# Side-chain changes in a nanobody designed against a CRM domain-containing protein

The starting design was a 125-residue nanobody (VHH), positioned mainly through its CDR2 and CDR3 loops against a CRM domain-containing protein from Pseudomonadota. All structures and binding outcomes were computed, and none was measured experimentally.

Target: MNPIEKKKLKAQAHPLKPVVMIGQSGLTPAVLKEINVALDAHELIKVKIRAERDERTVISEQICTETQAELVQSVGQVAVIYRKNPKK

Starting design: QVQLQESGGGLVQAGGSLRLSCAASGHTSSLGFMGWFRQAPGKEREFVGAILLSSGSTSYADSVKDRFTISRDNAKNTVYLEMNNLKPEDTAVYYCAAAPKLEGTLRRPESYDYWGQGTQVTVSS

Here is the predicted structure of the unmutated complex.
């Protein structure tokens, strides 16, 4: 993703609310499925990760690896991720 | 399929430093994570820290944060644990662990598929 595209996605993400929450159990199969469904439906989503900063970084990177999504930004406990759905 | 070999353990005085190594061999291209755990006598195995092999991002237990550093050498399939300002409560057998994928959290032993035999670290007062 080039810097211009990322900047546009950051602006589009600003008014969004988190649609998935990750708690103490981490990146479970159920949570990962929920993220994939949300990415298919919305392409650009916010995921709230209730963990300390270093663990949030690891979880967000793993989310992107497992879902083939790109990280747009991180603000506090919220990761903004994007995956284009070619069927839309 | 993957073998892990820890080295670098030993006896060190409080306040001292020690560097542990964990060499991975076998089907190492499948690995996504490596971590360090420790077990003191009479206690349960405790998370120390872990590293995501693709990015180098790390996470540590609160008790070792700012004293321990995990690094990697992907060319050698080796992960290091640099331990500084060691305390008697750091005395334990240190285990290296690895997994191809994260399911759950890096902080739980059940998330790791491969384990080394452990190396003893003893910190004298």
């Amino acid at each position: 993703m080039n810097p211009i595209e990322k900047k546009k996605l950051k602006a589009q993400a600003h008014p969004l609310k988190p649609v998935v929450m990750i708690g103490q159990s981490g990146l479970t199969p159920a949570v990962l499925k929920e993220i994939n469904v949300a990415l298919d439906a919305h392409e650009l989503i916010k995921v709230k990760i209730r963990a300390e900063r270093d663990e949030r970084t690891v979880i967000s990177e793993q989310i992107c690896t497992e879902t083939q999504a790109e990280l747009v930004q991180s603000v506090g406990q919220v990761a903004v991720i994007y995956r284009k759905n070619p069927k839309k | 399929q993957v073998q892990l070999q820890e080295s670098g353990g030993g006896l060190v005085q409080a306040g001292g430093s020690l560097r542990l190594s964990c060499a991975a061999s076998g089907h190492t291209s499948s690995l996504g994570f490596m971590g360090w755990f420790r077990q003191a006598p009479g206690k349960e195995r405790e998370f120390v820290g872990a590293i995501l092999l693709s990015s180098g991002s790390t996470s540590y237990a609160d008790s070792v944060k700012d004293r321990f550093t995990i690094s990697r050498d992907n060319a050698k399939n080796t992960v290091y644990l640099e331990m500084n300002n060691l305390k008697p409560e750091d005395t334990a057998v240190y285990y290296c662990a690895a997994a191809p994928k994260l399911e759950g959290t890096l902080r739980r032993p059940e998330s790791y598929d491969y384990w080394g035999q452990g190396t003893q670290v003893t910190v004298s007062s």

Residues are numbered sequentially along each chain, without an antibody scheme. CDR2 lay along the target's acidic helix (Asp54 to Glu66), while CDR3 reached both that helix and a neighbouring loop (Gln24 to Thr28). Each candidate carried changes to the reference, the best nanobody so far.

## Candidate 1

The changes p.Leu52Ile and p.Gly104Phe replaced a CDR2 leucine resting on target Glu61 and a CDR3 glycine hydrogen-bonded, backbone to backbone, with target Leu27. Predicted affinity was far lower. No reliable placement emerged, perhaps because phenylalanine crowded the target loop.

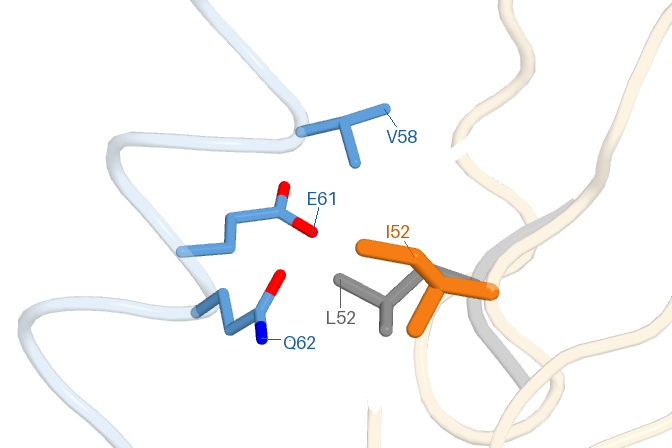
The change p.Leu52Ile beside target Val58, Glu61 and Gln62, with the old side chain gray, the new orange and target residues blue. In every panel, a dashed line is a polar contact in that particular model; the description keeps to bonds found in a majority of the models.

## Candidate 2

Here p.Leu52Ile accompanied p.Thr58Val, at a CDR2 threonine that grazed target Asp54 and Val58. The pair was predicted to be very harmful. The complex was uncertain; isoleucine, branching nearer the backbone, may have fitted poorly.

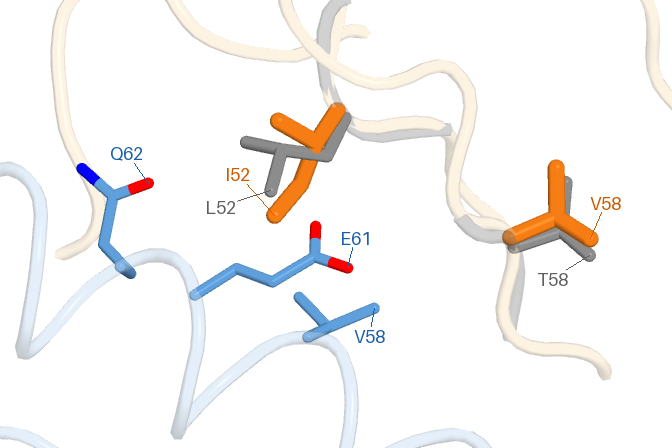
The changes p.Leu52Ile and p.Thr58Val near target Val58, Glu61 and Gln62.

## Candidate 3

In CDR3, p.Gly104Ser altered the glycine bonded to target Leu27, and p.Arg107Asn removed an arginine salt-bridged to target Glu55. This candidate was expected to be a much weaker binder. Its position was unresolved, but asparagine lacks the charge for that bridge.

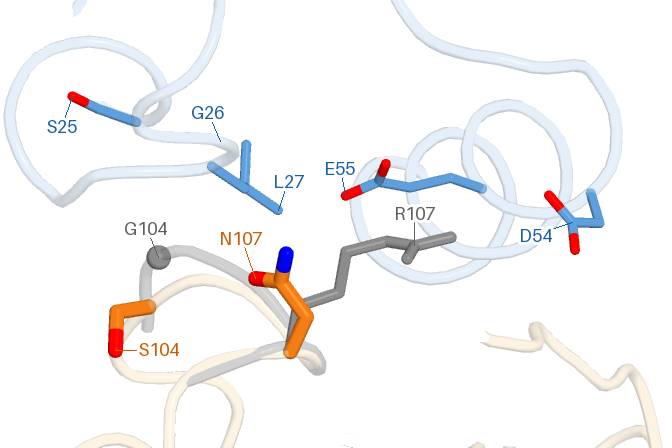
The changes p.Gly104Ser and p.Arg107Asn, overlaid on the reference pose, near target Leu27 and Glu55.

## Candidate 4

The CDR3 lysine lying against target Glu66 underwent p.Lys101Met, while p.Arg107Lys shortened the partner of target Glu55. Binding was predicted to be far worse. No dependable structure resulted, although lysine's single amine may substitute poorly for arginine's broad guanidinium group.

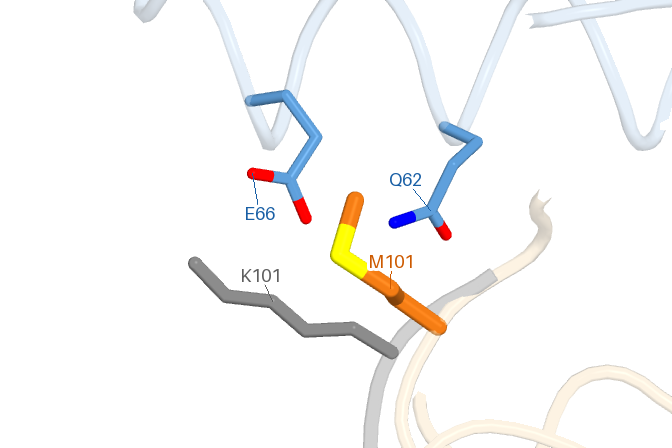
The change p.Lys101Met near target Gln62 and Glu66.

## Candidate 5

This candidate combined p.Ser59Lys, where CDR2 met target Asp54, with p.Gly104Ala, opposite target Leu27. The changes were expected to hurt greatly. The binding mode was unclear; possibly even a methyl group disturbed the backbone pairing.

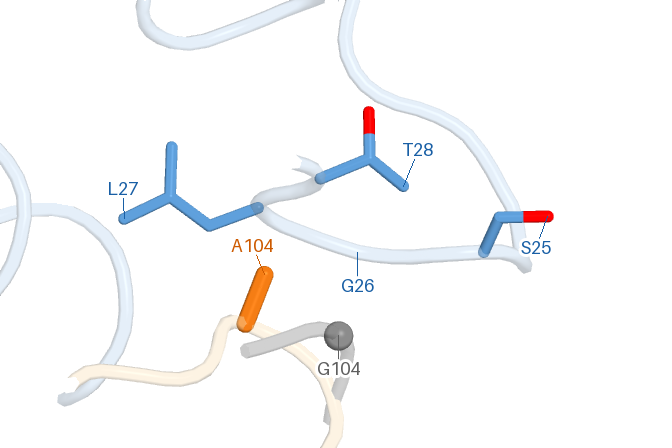
The change p.Gly104Ala, overlaid on the reference pose, near target Ser25 to Thr28.

## Candidate 6

The change p.Leu102Val trimmed a CDR3 leucine touching target Gln62, and p.Gly104Thr enlarged the glycine facing target Leu27. Predicted affinity fell sharply. No convincing arrangement was found, and two β-branched residues may have constrained CDR3.

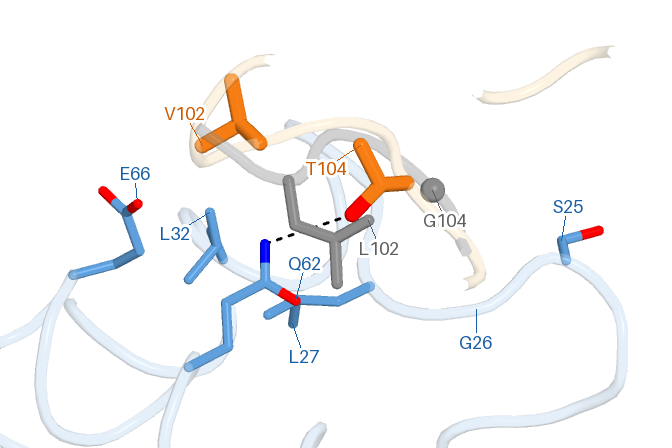
The changes p.Leu102Val and p.Gly104Thr near target Leu27, Gln62 and Glu66.

## Candidate 7

Next, p.Lys101Tyr, beside target Glu66, was paired with p.Thr105Ser, at a CDR3 threonine brushing target Gln24 to Gly26 and Glu55. A much weaker binder was expected. The nanobody could not be placed reliably, leaving no contacts to explain the result.

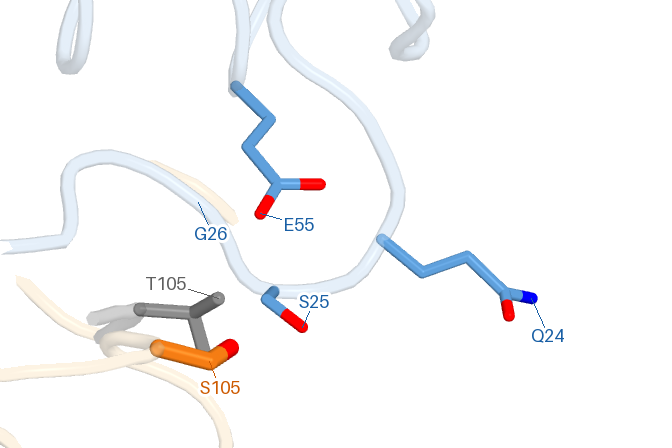
The change p.Thr105Ser, overlaid on the reference pose, near target Gln24 to Gly26 and Glu55.

## Candidate 8

The change p.Thr105Ser, at the target loop, recurred with p.Arg108Ser, at a CDR3 arginine without a stable target contact. The pair was predicted to be helpful and became the reference.

Binder Ser105 formed a backbone hydrogen bond with target Ser25, and binder Leu102 gained one to target Gln62, whereas Ser108 made no lasting contact. An unfavourable approach between binder Asp62 and target Glu52 also disappeared. CDR3 had probably settled more closely, and serine's presence here cast suspicion on the tyrosine in candidate 7.

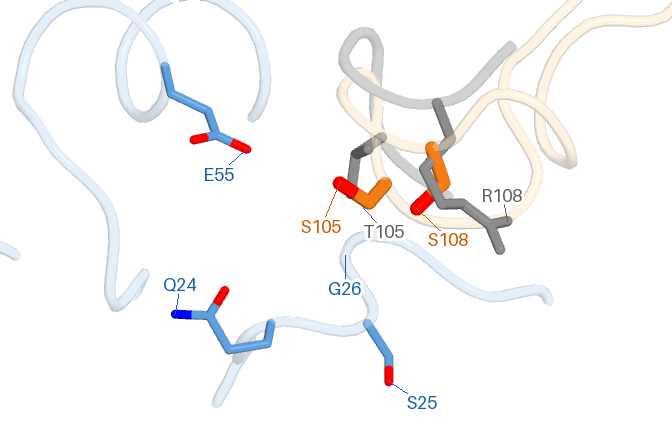
The changes p.Thr105Ser and p.Arg108Ser, with target Gln24 to Gly26 and Glu55.

## Candidate 9

Two charged CDR3 residues, touching target Glu66 and Pro29 respectively, underwent p.Lys101His and p.Glu103Leu. This candidate was predicted to bind better, and both changes were carried forward.

Binder His101 held no persistent contact, but Leu103 lay against target Leu27 and Glu66. Replacing an acid with a hydrophobic side chain plausibly suited this partly apolar, partly acidic patch, although neither change was tested alone.

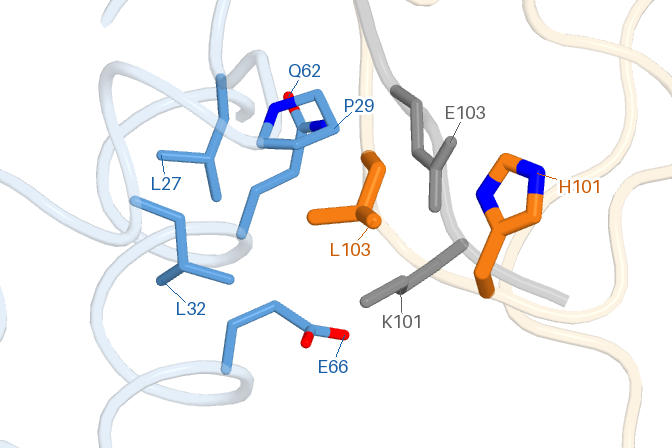
The changes p.Lys101His and p.Glu103Leu near target Leu27, Pro29, Leu32 and Glu66.

## Candidate 10

The change p.Ser105Pro replaced the serine bonded to target Ser25, and p.Leu106Ile reshaped a CDR3 leucine contacting target Val58 and Gln62. Predicted affinity was higher, making this the reference.

Binder Pro105 rested on target Ser25 without the hydrogen bond, and Ile106 met target Val58 and Ile59. Binder Phe33 gained contacts with target Val58 and Gln62, and binder Ser54 hydrogen-bonded to target Thr65. A stiffer loop and closer apolar packing may have outweighed the lost bond.

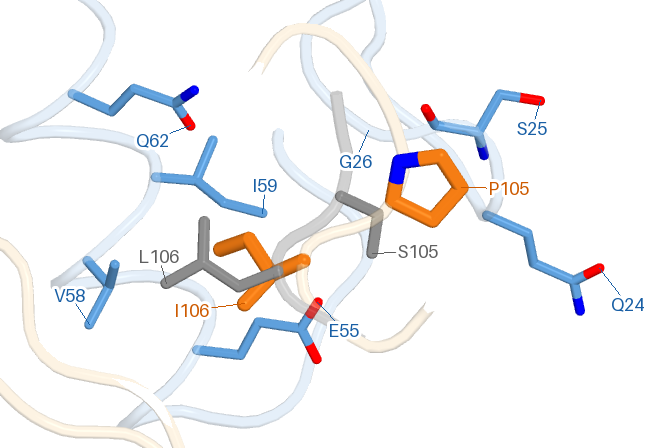
The changes p.Ser105Pro and p.Leu106Ile near target Ser25, Val58 and Ile59.

## Candidate 11

Here p.Leu52Arg put a charge at the leucine touching target Glu61, while p.Ile106Leu reverted the residue against target Val58 and Ile59. The combination was predicted to be very harmful.

Binder Arg52 formed a salt bridge with target Glu61 and hydrogen-bonded to target Thr65, which lost its bond to binder Ser54. Binder Leu106 missed target Ile59. The new bridge apparently could not offset these losses.

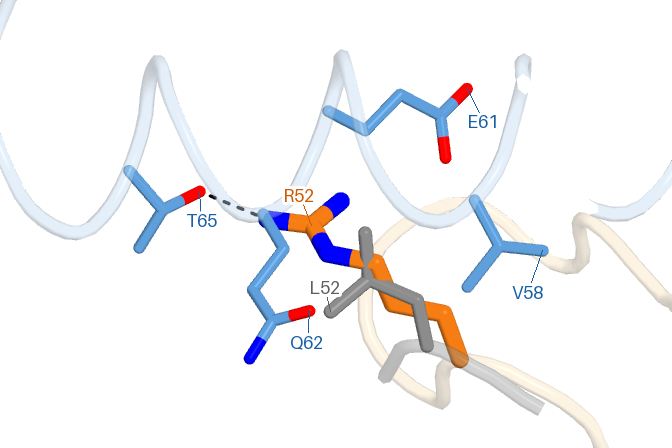
The change p.Leu52Arg near target Glu61 and Thr65.

## Candidate 12

The same p.Leu52Arg, at target Glu61, was combined with p.Pro105Ser, against target Ser25. Predicted binding was again far worse.

Binder Ser105 recovered its backbone bond, and Arg52 once more bridged to target Glu61 and replaced binder Ser54 at target Thr65. The repetition implicated arginine, perhaps through the cost of burying its charge, although both candidates also undid part of candidate 10.

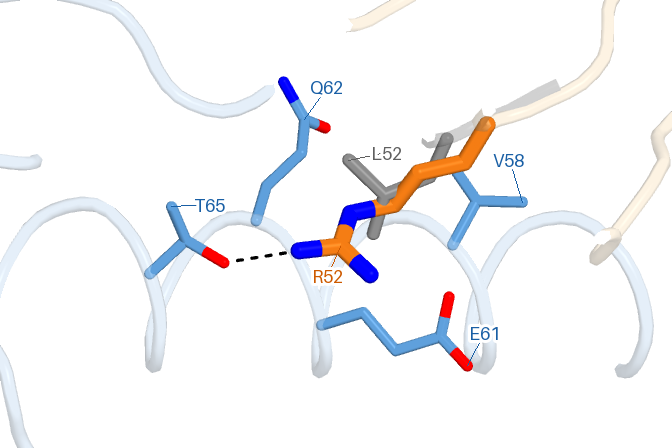
The change p.Leu52Arg beside target Val58, Glu61, Gln62 and Thr65.

## Candidate 13

The change p.Phe33Ser removed a CDR1 ring contacting target Val58 and Gln62, and p.Leu102Ile altered the residue whose backbone bonded to that glutamine. They were expected to hurt severely. The model gave no trustworthy complex; losing the ring may have left a cavity.

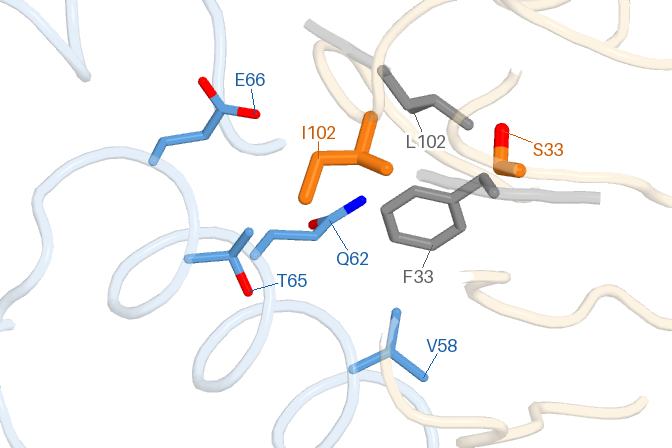
The changes p.Phe33Ser and p.Leu102Ile near target Val58 and Gln62.

## Candidate 14

In CDR3, p.Leu103Thr shortened the leucine covering target Leu27, Pro29 and Leu32, while p.Gly104Tyr replaced the glycine bonded to target Leu27. Predicted affinity was much lower. Placement was uncertain, but both apolar packing and backbone pairing could have suffered.

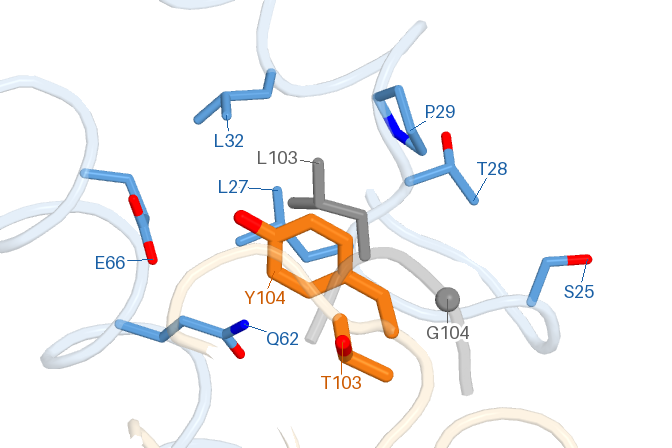
The changes p.Leu103Thr and p.Gly104Tyr near target Leu27, Pro29 and Leu32.

## Candidate 15

This candidate joined p.Leu52Ile, against target Glu61, with p.Leu102Gly, at the backbone bond to target Gln62. It was expected to be a far weaker binder. As with every Ile52 candidate, no clear binding mode emerged; glycine may also have loosened CDR3.

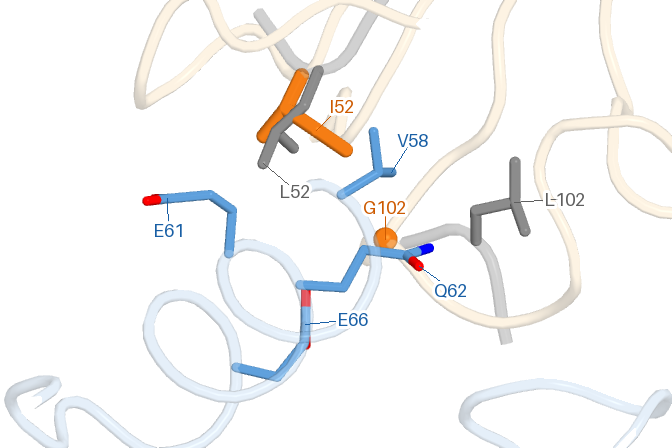
The changes p.Leu52Ile and p.Leu102Gly near target Glu61, Gln62 and Glu66.

## Candidate 16

The changes p.Leu103Met and p.Gly104Ala altered both CDR3 residues touching target Leu27. They were predicted to be strongly harmful.

Binder Met103 lay against target Leu32 and Glu66, while the Ala104 backbone bonded to target Gln62 instead of Leu27. Binder Phe33 and Ser54 lost their contacts, suggesting that the nanobody had shifted.

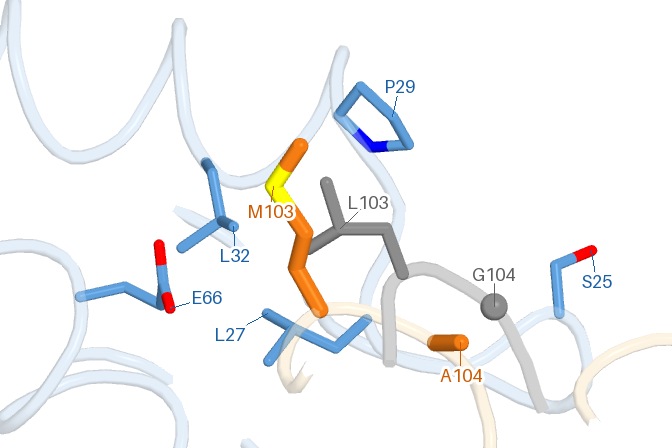
The changes p.Leu103Met and p.Gly104Ala near target Leu27, Leu32 and Glu66.

## Candidate 17

A CDR2 serine hydrogen-bonded to target Glu61 underwent p.Ser55Thr, alongside p.Gly104Phe opposite target Leu27. The candidate was predicted to bind much worse.

Binder Thr55 kept its bond, but Phe104 rested on target Gly26 without the backbone pairing, and binder Leu103 left target Leu27. Disruption at the loop seemed the likelier cause.

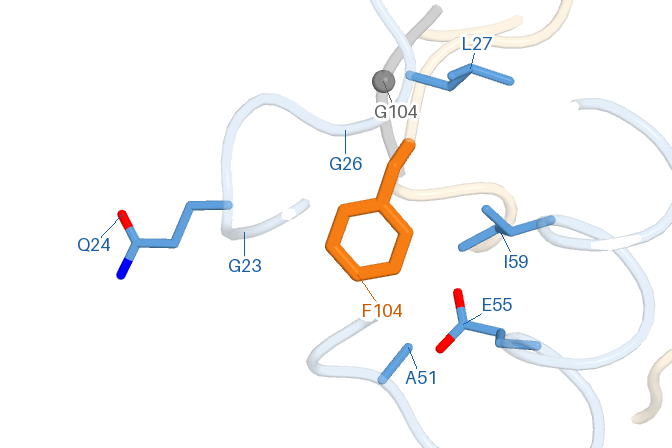
The change p.Gly104Phe near target Gly26 and Leu27, with the reference overlaid on the new pose.

## Candidate 18

The change p.Ser57Tyr replaced another CDR2 serine bonded to target Glu61, and p.Pro105Val replaced the proline against target Ser25. Predicted affinity dropped steeply.

Binder Val105 still touched target Ser25, but Tyr57 lay across target Thr57, Val58 and Glu61 without the hydrogen bond. Binder Phe33 and Ser54 lost their contacts, perhaps because the ring displaced the nanobody.

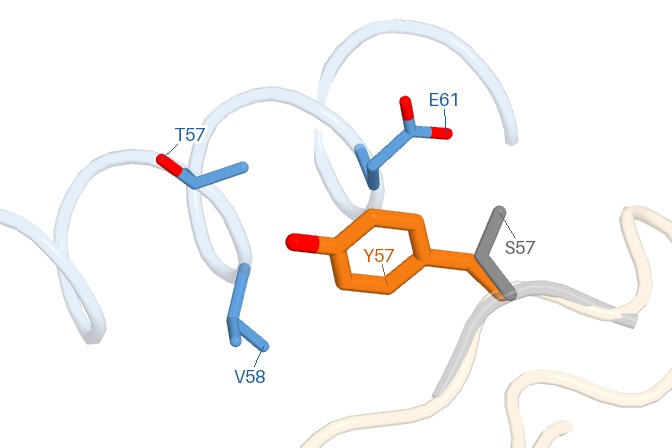
The change p.Ser57Tyr near target Thr57, Val58 and Glu61, with the reference overlaid on the new pose.

## What the predictions favoured

Candidate 10 was the best overall, with a confidently modelled interface and far higher predicted affinity than the start. It carried p.Lys101His, p.Glu103Leu, p.Thr105Pro, p.Leu106Ile and p.Arg108Ser.

Final design: QVQLQESGGGLVQAGGSLRLSCAASGHTSSLGFMGWFRQAPGKEREFVGAILLSSGSTSYADSVKDRFTISRDNAKNTVYLEMNNLKPEDTAVYYCAAAPHLLGPIRSPESYDYWGQGTQVTVSS

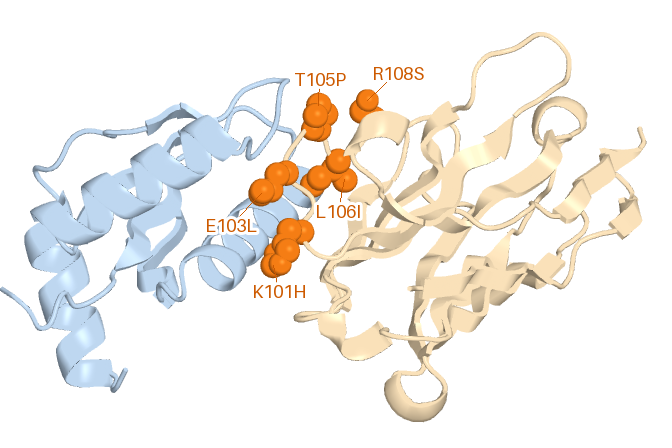
The final complex, with the target pale blue, the binder pale orange and the changed side chains as orange spheres.

Because changes came in pairs, individual preferences remained inferences. At the target loop and its adjoining apolar patch, the predictions favoured hydrophobic Leu103, Gly104 for backbone pairing with target Leu27, and Pro105 against target Ser25. Along the helix, they favoured apolar Phe33 and Ile106 over target Val58, Leu102 with its backbone bonded to target Gln62, and Leu52 against target Glu61.

The favoured polar partners were small hydroxyl residues (Ser55 and Ser57 for target Glu61, Ser54 for target Thr65), Arg107 for target Glu55, and His101, which hydrogen-bonded to target Glu66 in the final model. The predictions argued against any side chain at binder position 104, isoleucine or arginine at 52, bulk at 57, and replacing Arg107.